Researcher: The target is an archaeal Roadblock/LAMTOR2 domain-containing protein: MQNTLDALRLIPHVRSVTVLSEGAQQNGIEYNEIQQLLANKKKISLIGKNGCAIFFSNKSSILVIQSEPHVNLGAIDLVLNSIE

The starting nanobody, numbered sequentially along its chain: QVQLVESGGGLVQAGGSLRLSCAASGRISGIFLTGWFRQAPGKEREFVAAIYRFVDVTYYADSVKGRFTISRDNAKNTVYLQMNSLKPEDTAVYYCAATREYSEDVSPPENYQYWGQGTQVTVSS

Backbone model:
Amino acid sequence: MQNTLDALRLIPHVRSVTVLSEGAQQNGIEYNEIQQLLANKKKISLIGKNGCAIFFSNKSSILVIQSEPHVNLGAIDLVLNSIE
Amino acid sequence: QVQLVESGGGLVQAGGSLRLSCAASGRISGIFLTGWFRQAPGKEREFVAAIYRFVDVTYYADSVKGRFTISRDNAKNTVYLQMNSLKPEDTAVYYCAATREYSEDVSPPENYQYWGQGTQVTVSS
């Protein structure tokens, strides 16, 4: 997990990588709210002109990746696909 | 049960500015997307801008890009629309809308579950 987080943070144009654990709250974001948004999906990508965000379900945690609009989404996906 | 209340509308000269607010109250847990729409007399309700609650991702209609800025204050459960360089064509009733449901397209009004009553913006030449 930590190696994966470090890899994501090193991808050019990634602004932040946050981990939400069950019961945790950060910046007013509760794990349960994001879990409901994800429903049964492994990943949701929000792609806007000012930036991108990815929510990725990993067992009992959710990764929240925020980036500039020009990020290499394929590079992010490659790192996410390495998570077991 | 969610209540959205818009405020900040009014009459302004062309080239002027206004800031709209959308305050959310009630059972707001799970609301993740808030948008602004507008409707001029005789026209369909059109998308203006949208912002996610949890991340810094925003969307703008081409007609307002560079002039309008959407922002949020999660502590106050409020979303703002800063409208600069206003034109007579911006005259409309502005509606705040919000949803708990994910969709790929943020522009269709039918993708939003909750709606405010609207606030009038009038831009005089």

Modeller: Every structure and outcome here is inferred from computer predictions, not measured.

Researcher: Might the S29N/Y102S variant be expected to bind more poorly?

Modeller: Yes, poorer binding is expected. In CDR1, S29 hydrogen-bonds to the target's E33, which asparagine only grazes. In CDR3, Y102 rests on the target's I44 and L46, which serine seems too small to cover. Either loss could matter, and the starting design remains the current lead.

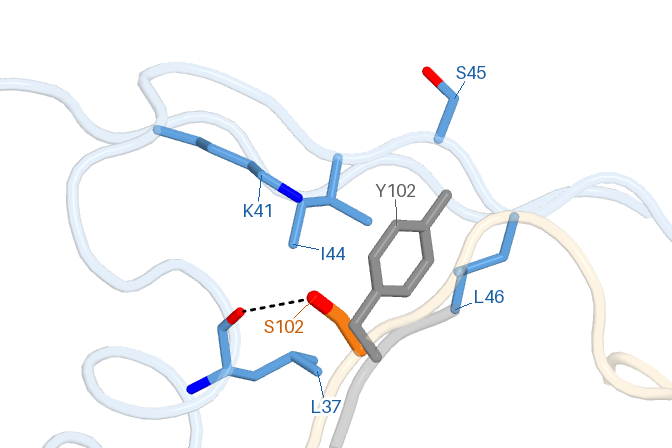
Y102S near target I44 and L46, with the old side chain gray, the new one orange and target residues blue. In every panel, a dashed line is a polar contact in that particular model; the text goes by what most predictions agree on, which may be fewer bonds.

Researcher: Is V55D/Y59L an upgrade or a downgrade?

Modeller: A large predicted downgrade, with no reliable binding pose. The binder's V55, in CDR2, sits against target A53, F55 and Q66, a mostly nonpolar spot where burying a charge is probably costly. Leucine also lacks the hydroxyl with which binder Y59 can bond to the backbone of target I47.

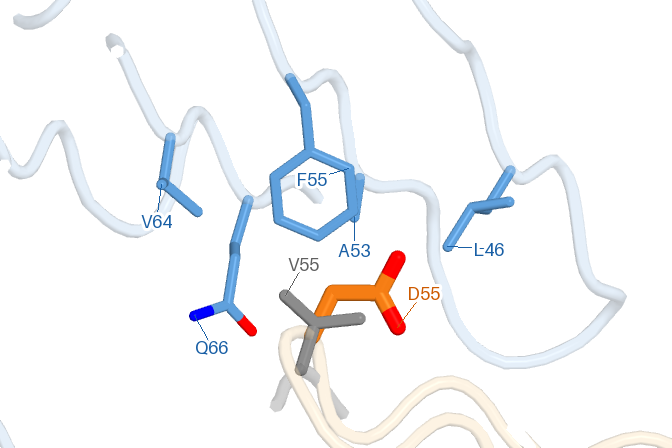
V55D, overlaid on the earlier pose, beside target A53, F55 and Q66.

Researcher: Does F54D/D56S give better affinity than the current lead?

Modeller: No, predicted affinity is far poorer, and the pose is uncertain. The binder's F54 lies against I29, E33 and I34 on a target helix, so aspartate would put a charge beside hydrocarbon and another acid. Binder D56 bonds to target N50 and Q66 through backbone, which serine could in principle preserve.

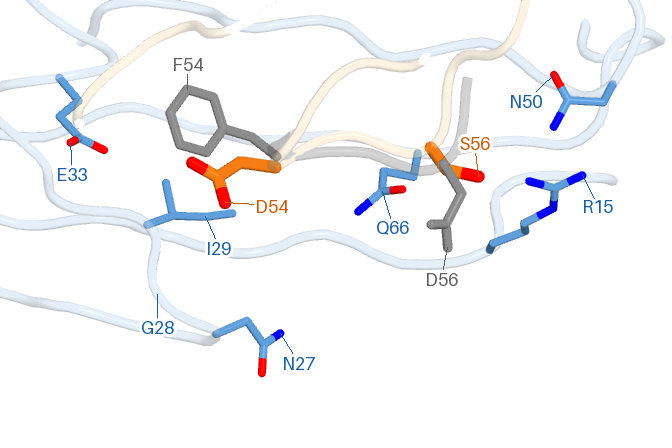
F54D/D56S, overlaid on the earlier pose, near target I29, E33, N50 and Q66.

Researcher: Might Y59Q/Y102D weaken binding?

Modeller: Yes, much weaker binding is predicted, without a dependable pose. Two binder rings disappear: one covering target I47 and G48, the other target I44 and L46. Polar replacements plausibly suit these strand surfaces poorly.

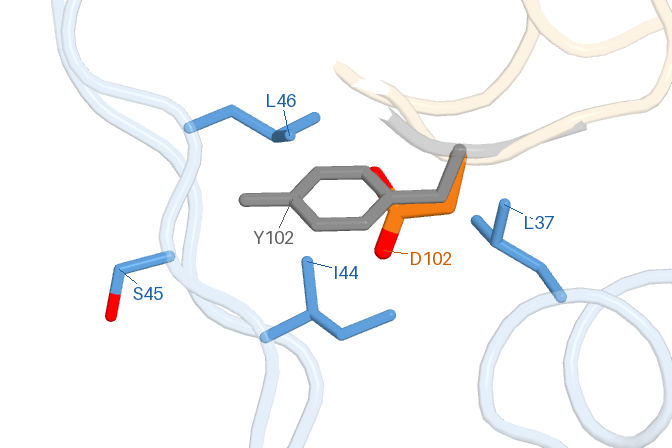
Y102D, overlaid on the earlier pose, near target I44 and L46.

Researcher: Upgrade or downgrade for Y52L/Y102W?

Modeller: A steep predicted downgrade. Both binder tyrosines touch target L46, and one shrinks while the other grows. That may spoil the fit, but the variant has no trustworthy pose to check.

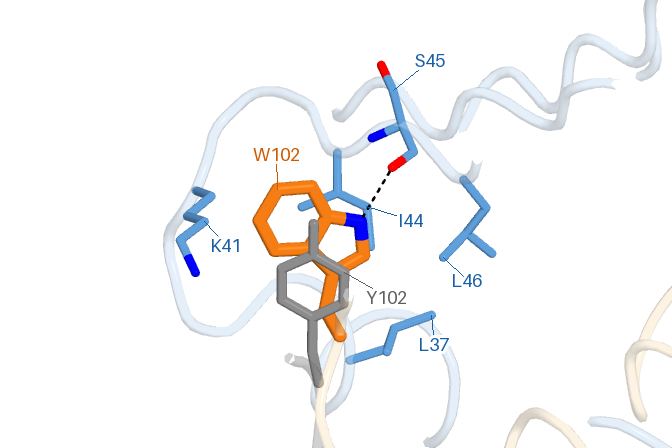
Y102W near target L37, I44 and L46.

Researcher: Does Y59W/Y102F improve affinity?

Modeller: No, computed affinity falls sharply and placement is uncertain, although both positions stay aromatic. Tryptophan may be unable to reproduce binder Y59's bond to the target's I47 backbone, though the hydroxyl lost at binder position 102 could matter too.

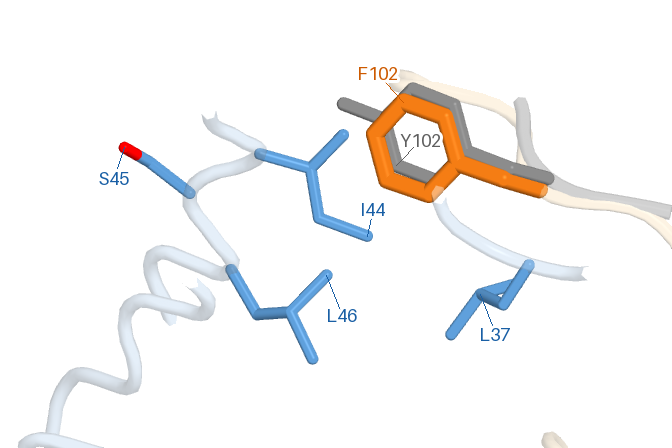
Y102F near target I44 and L46.

Researcher: Should R53N/Y59W bind more poorly?

Modeller: Yes, far more poorly in the prediction, again with no settled pose. The binder's R53 forms a salt bridge with target E33 and bonds to the backbone of target G28; asparagine is shorter and neutral. Y59W has now fared badly with two different partners, which casts suspicion on it.

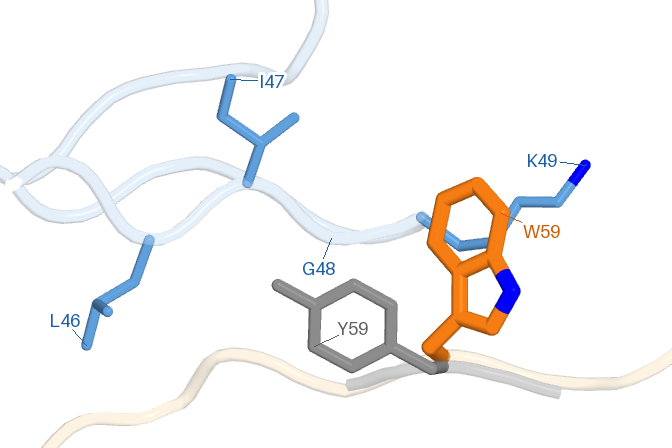
Y59W near target I47, G48 and K49.

Researcher: Which way does F32W/V55D go?

Modeller: It is a large predicted downgrade, with no credible pose. Tryptophan may crowd target L37, where the binder's F32 rests, while V55D again brings charge to the patch around target A53 and F55.

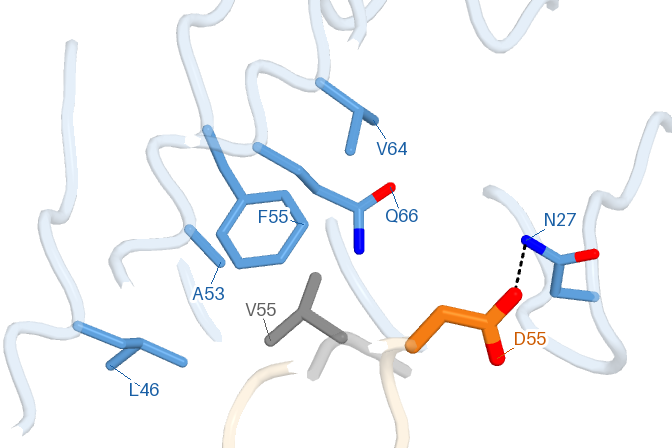
V55D near target A53, F55 and Q66.

Researcher: Does T58W/Y102H give better affinity than the current lead?

Modeller: Yes, predicted affinity is better, and this becomes the current lead. Binder W58 keeps the backbone bond to the target's loop residue N50 and trades threonine's additional hydrogen bond for packing against it. Binder H102 keeps target I44 and exchanges L46 for L37, while binder V57 loses target A53. The broad tryptophan face may help, but the two mutations cannot be separated.

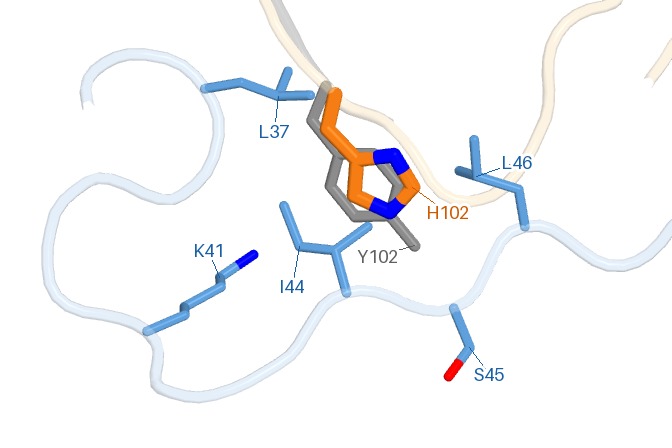
Y102H near target L37, I44 and L46.

Researcher: Might G30A/F32L bind more poorly?

Modeller: Yes, much poorer binding is expected. In the current lead, binder F32 spans target L37, L46 and F55, whereas leucine reaches only L37. Alanine also loses binder G30's backbone bond to target E33. Binder H102 picks up target L46, apparently too little compensation.

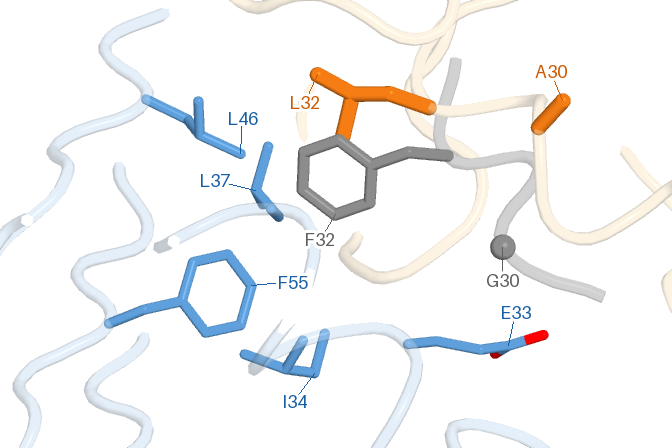
G30A/F32L near target E33, L37, L46 and F55.

Researcher: Is V57L/R100K an upgrade or a downgrade?

Modeller: A predicted upgrade, so it is carried forward. Binder V57 leans on target C52, while the longer leucine reaches target L46, N50 and G51. Binder position 100 only brushes target L37 with either side chain, so leucine's wider coverage is the likelier explanation.

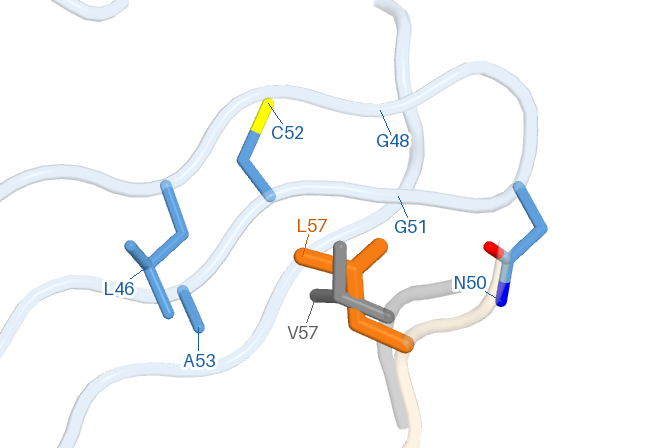
V57L near target L46, N50, G51 and C52.

Researcher: Does G30V/D56E raise affinity?

Modeller: No, modelled affinity is poorer. Valine gives up binder G30's bond to target E33, though binder S29 now packs there. Binder E56 retains the backbone bonds to target N50 and Q66, but neighbouring L57 slips off N50. Either mutation could be responsible.

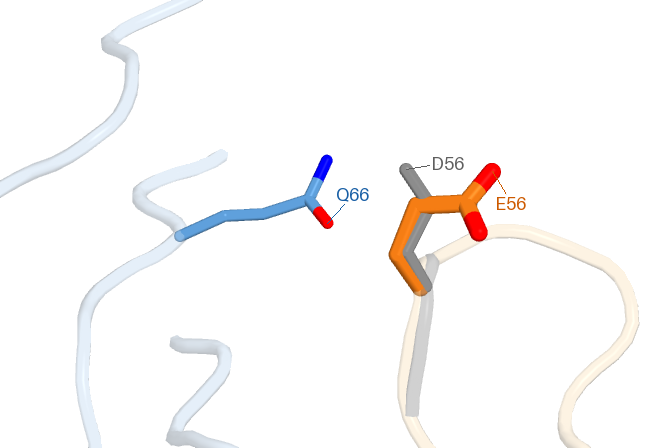
D56E beside target Q66.

Researcher: Might Y52L/V106L be expected to bind more poorly?

Modeller: Yes, far poorer binding is predicted. Binder L52 still touches target L46, and binder position 106 in CDR3 has no consistent contact before or after. Binder F32 loses target F55, yet other contacts form, so the contacts don't explain so large a drop.

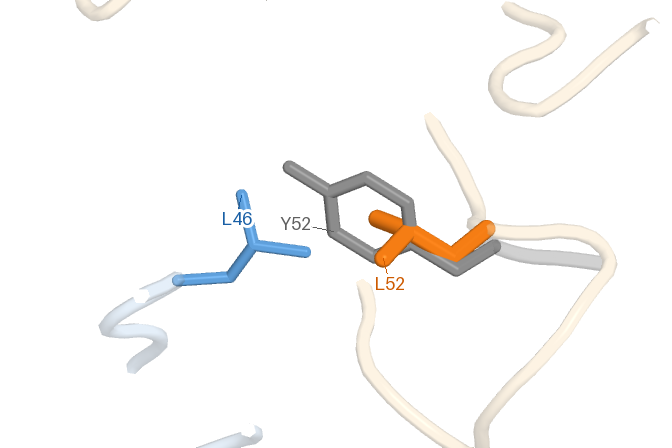
Y52L beside target L46.

Researcher: Upgrade or downgrade for G30V/F54I?

Modeller: A predicted upgrade, and the new current lead. Binder I54 keeps target I34 and F55 but sheds the ring's contacts with target E30 and E33. Binder F32 shifts from target L46 to I34, and H102 gains target L37. Perhaps the smaller hydrophobic side chain lets its neighbours settle against the helix. The gain comes despite losing binder G30's bond and R53's salt bridge to target E33, and Y59's contact with target G48. G30V also appeared in a poorer variant, so its contribution is unclear.

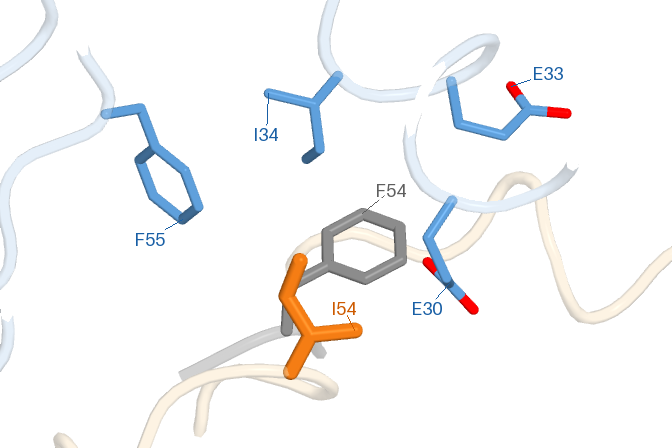
F54I near target E30, E33, I34 and F55.

Researcher: Does D56P/K100S give better affinity than the current lead?

Modeller: No, predicted affinity is far poorer. Proline has no backbone NH, and binder position 56 loses its bond to target Q66 while keeping N50. Binder position 100 still only skims target L37. Binder S29 loses its bond to target E33, and F32 leaves target I34 and F55 for L46. The returning salt bridge from binder R53 does not make up for this.

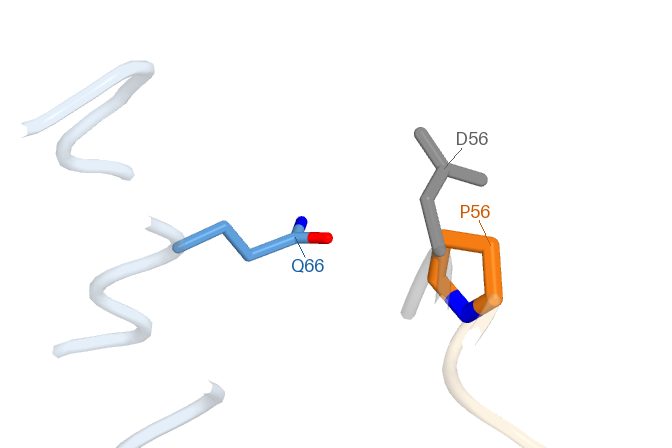
D56P beside target Q66.

Researcher: Might Y52F/K100R bind more poorly?

Modeller: Yes, much poorer binding is expected, and the pose moves. Binder F52 still meets target L46, and R100 makes no lasting contact. Again binder S29 loses its bond to target E33, and F32 loses target I34 and F55. Since earlier leads carried R100, the missing tyrosine hydroxyl is the stronger suspect, though its role isn't apparent from the contacts.

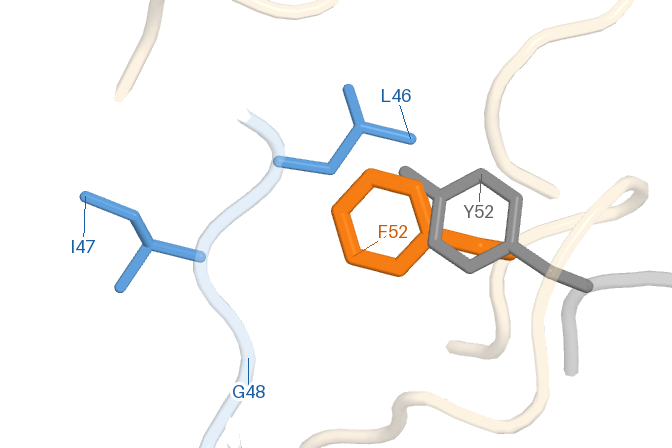
Y52F near target L46, I47 and G48.

Researcher: Which design comes out best overall?

Modeller: The one carrying G30V/F54I/V57L/T58W/R100K/Y102H, predicted to bind far better than the start, with a confidently modelled interface: QVQLVESGGGLVQAGGSLRLSCAASGRISVIFLTGWFRQAPGKEREFVAAIYRIVDLWYYADSVKGRFTISRDNAKNTVYLQMNSLKPEDTAVYYCAATKEHSEDVSPPENYQYWGQGTQVTVSS

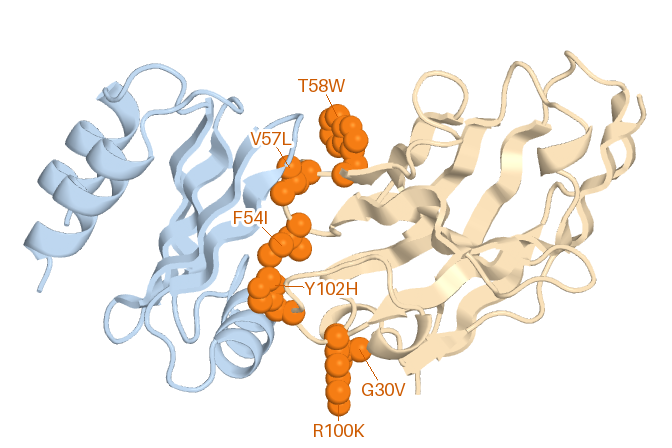
The final complex, with the target pale blue, the binder pale orange and side chains that differ from the start as orange spheres.

Researcher: What does this target want from a binder?

Modeller: The predictions favor well-fitted hydrophobic side chains across its helix and strands, mostly from CDR2. That means binder F32 on target I34, L37 and F55; binder I54 on target I34 and F55; binder V55 on target A53, F55 and Q66; and binder L57 on target L46 and G51. They also favor rings at binder Y52, W58 and H102, against target L46, N50 and the L37/I44 pair respectively.

The favored polar anchors are binder S29 to target E33, and backbone bonds from binder D56 to target N50 and Q66 and from binder W58 to N50. The R53 salt bridge appears dispensable.

The predictions argue against aspartate at binder positions 54, 55 or 102, replacing D56, resizing F32, and replacing Y52 or Y59, even with other aromatics, although Y59 is not among the final design's main contacts. Because every step pairs two mutations, each single-position preference remains an inference.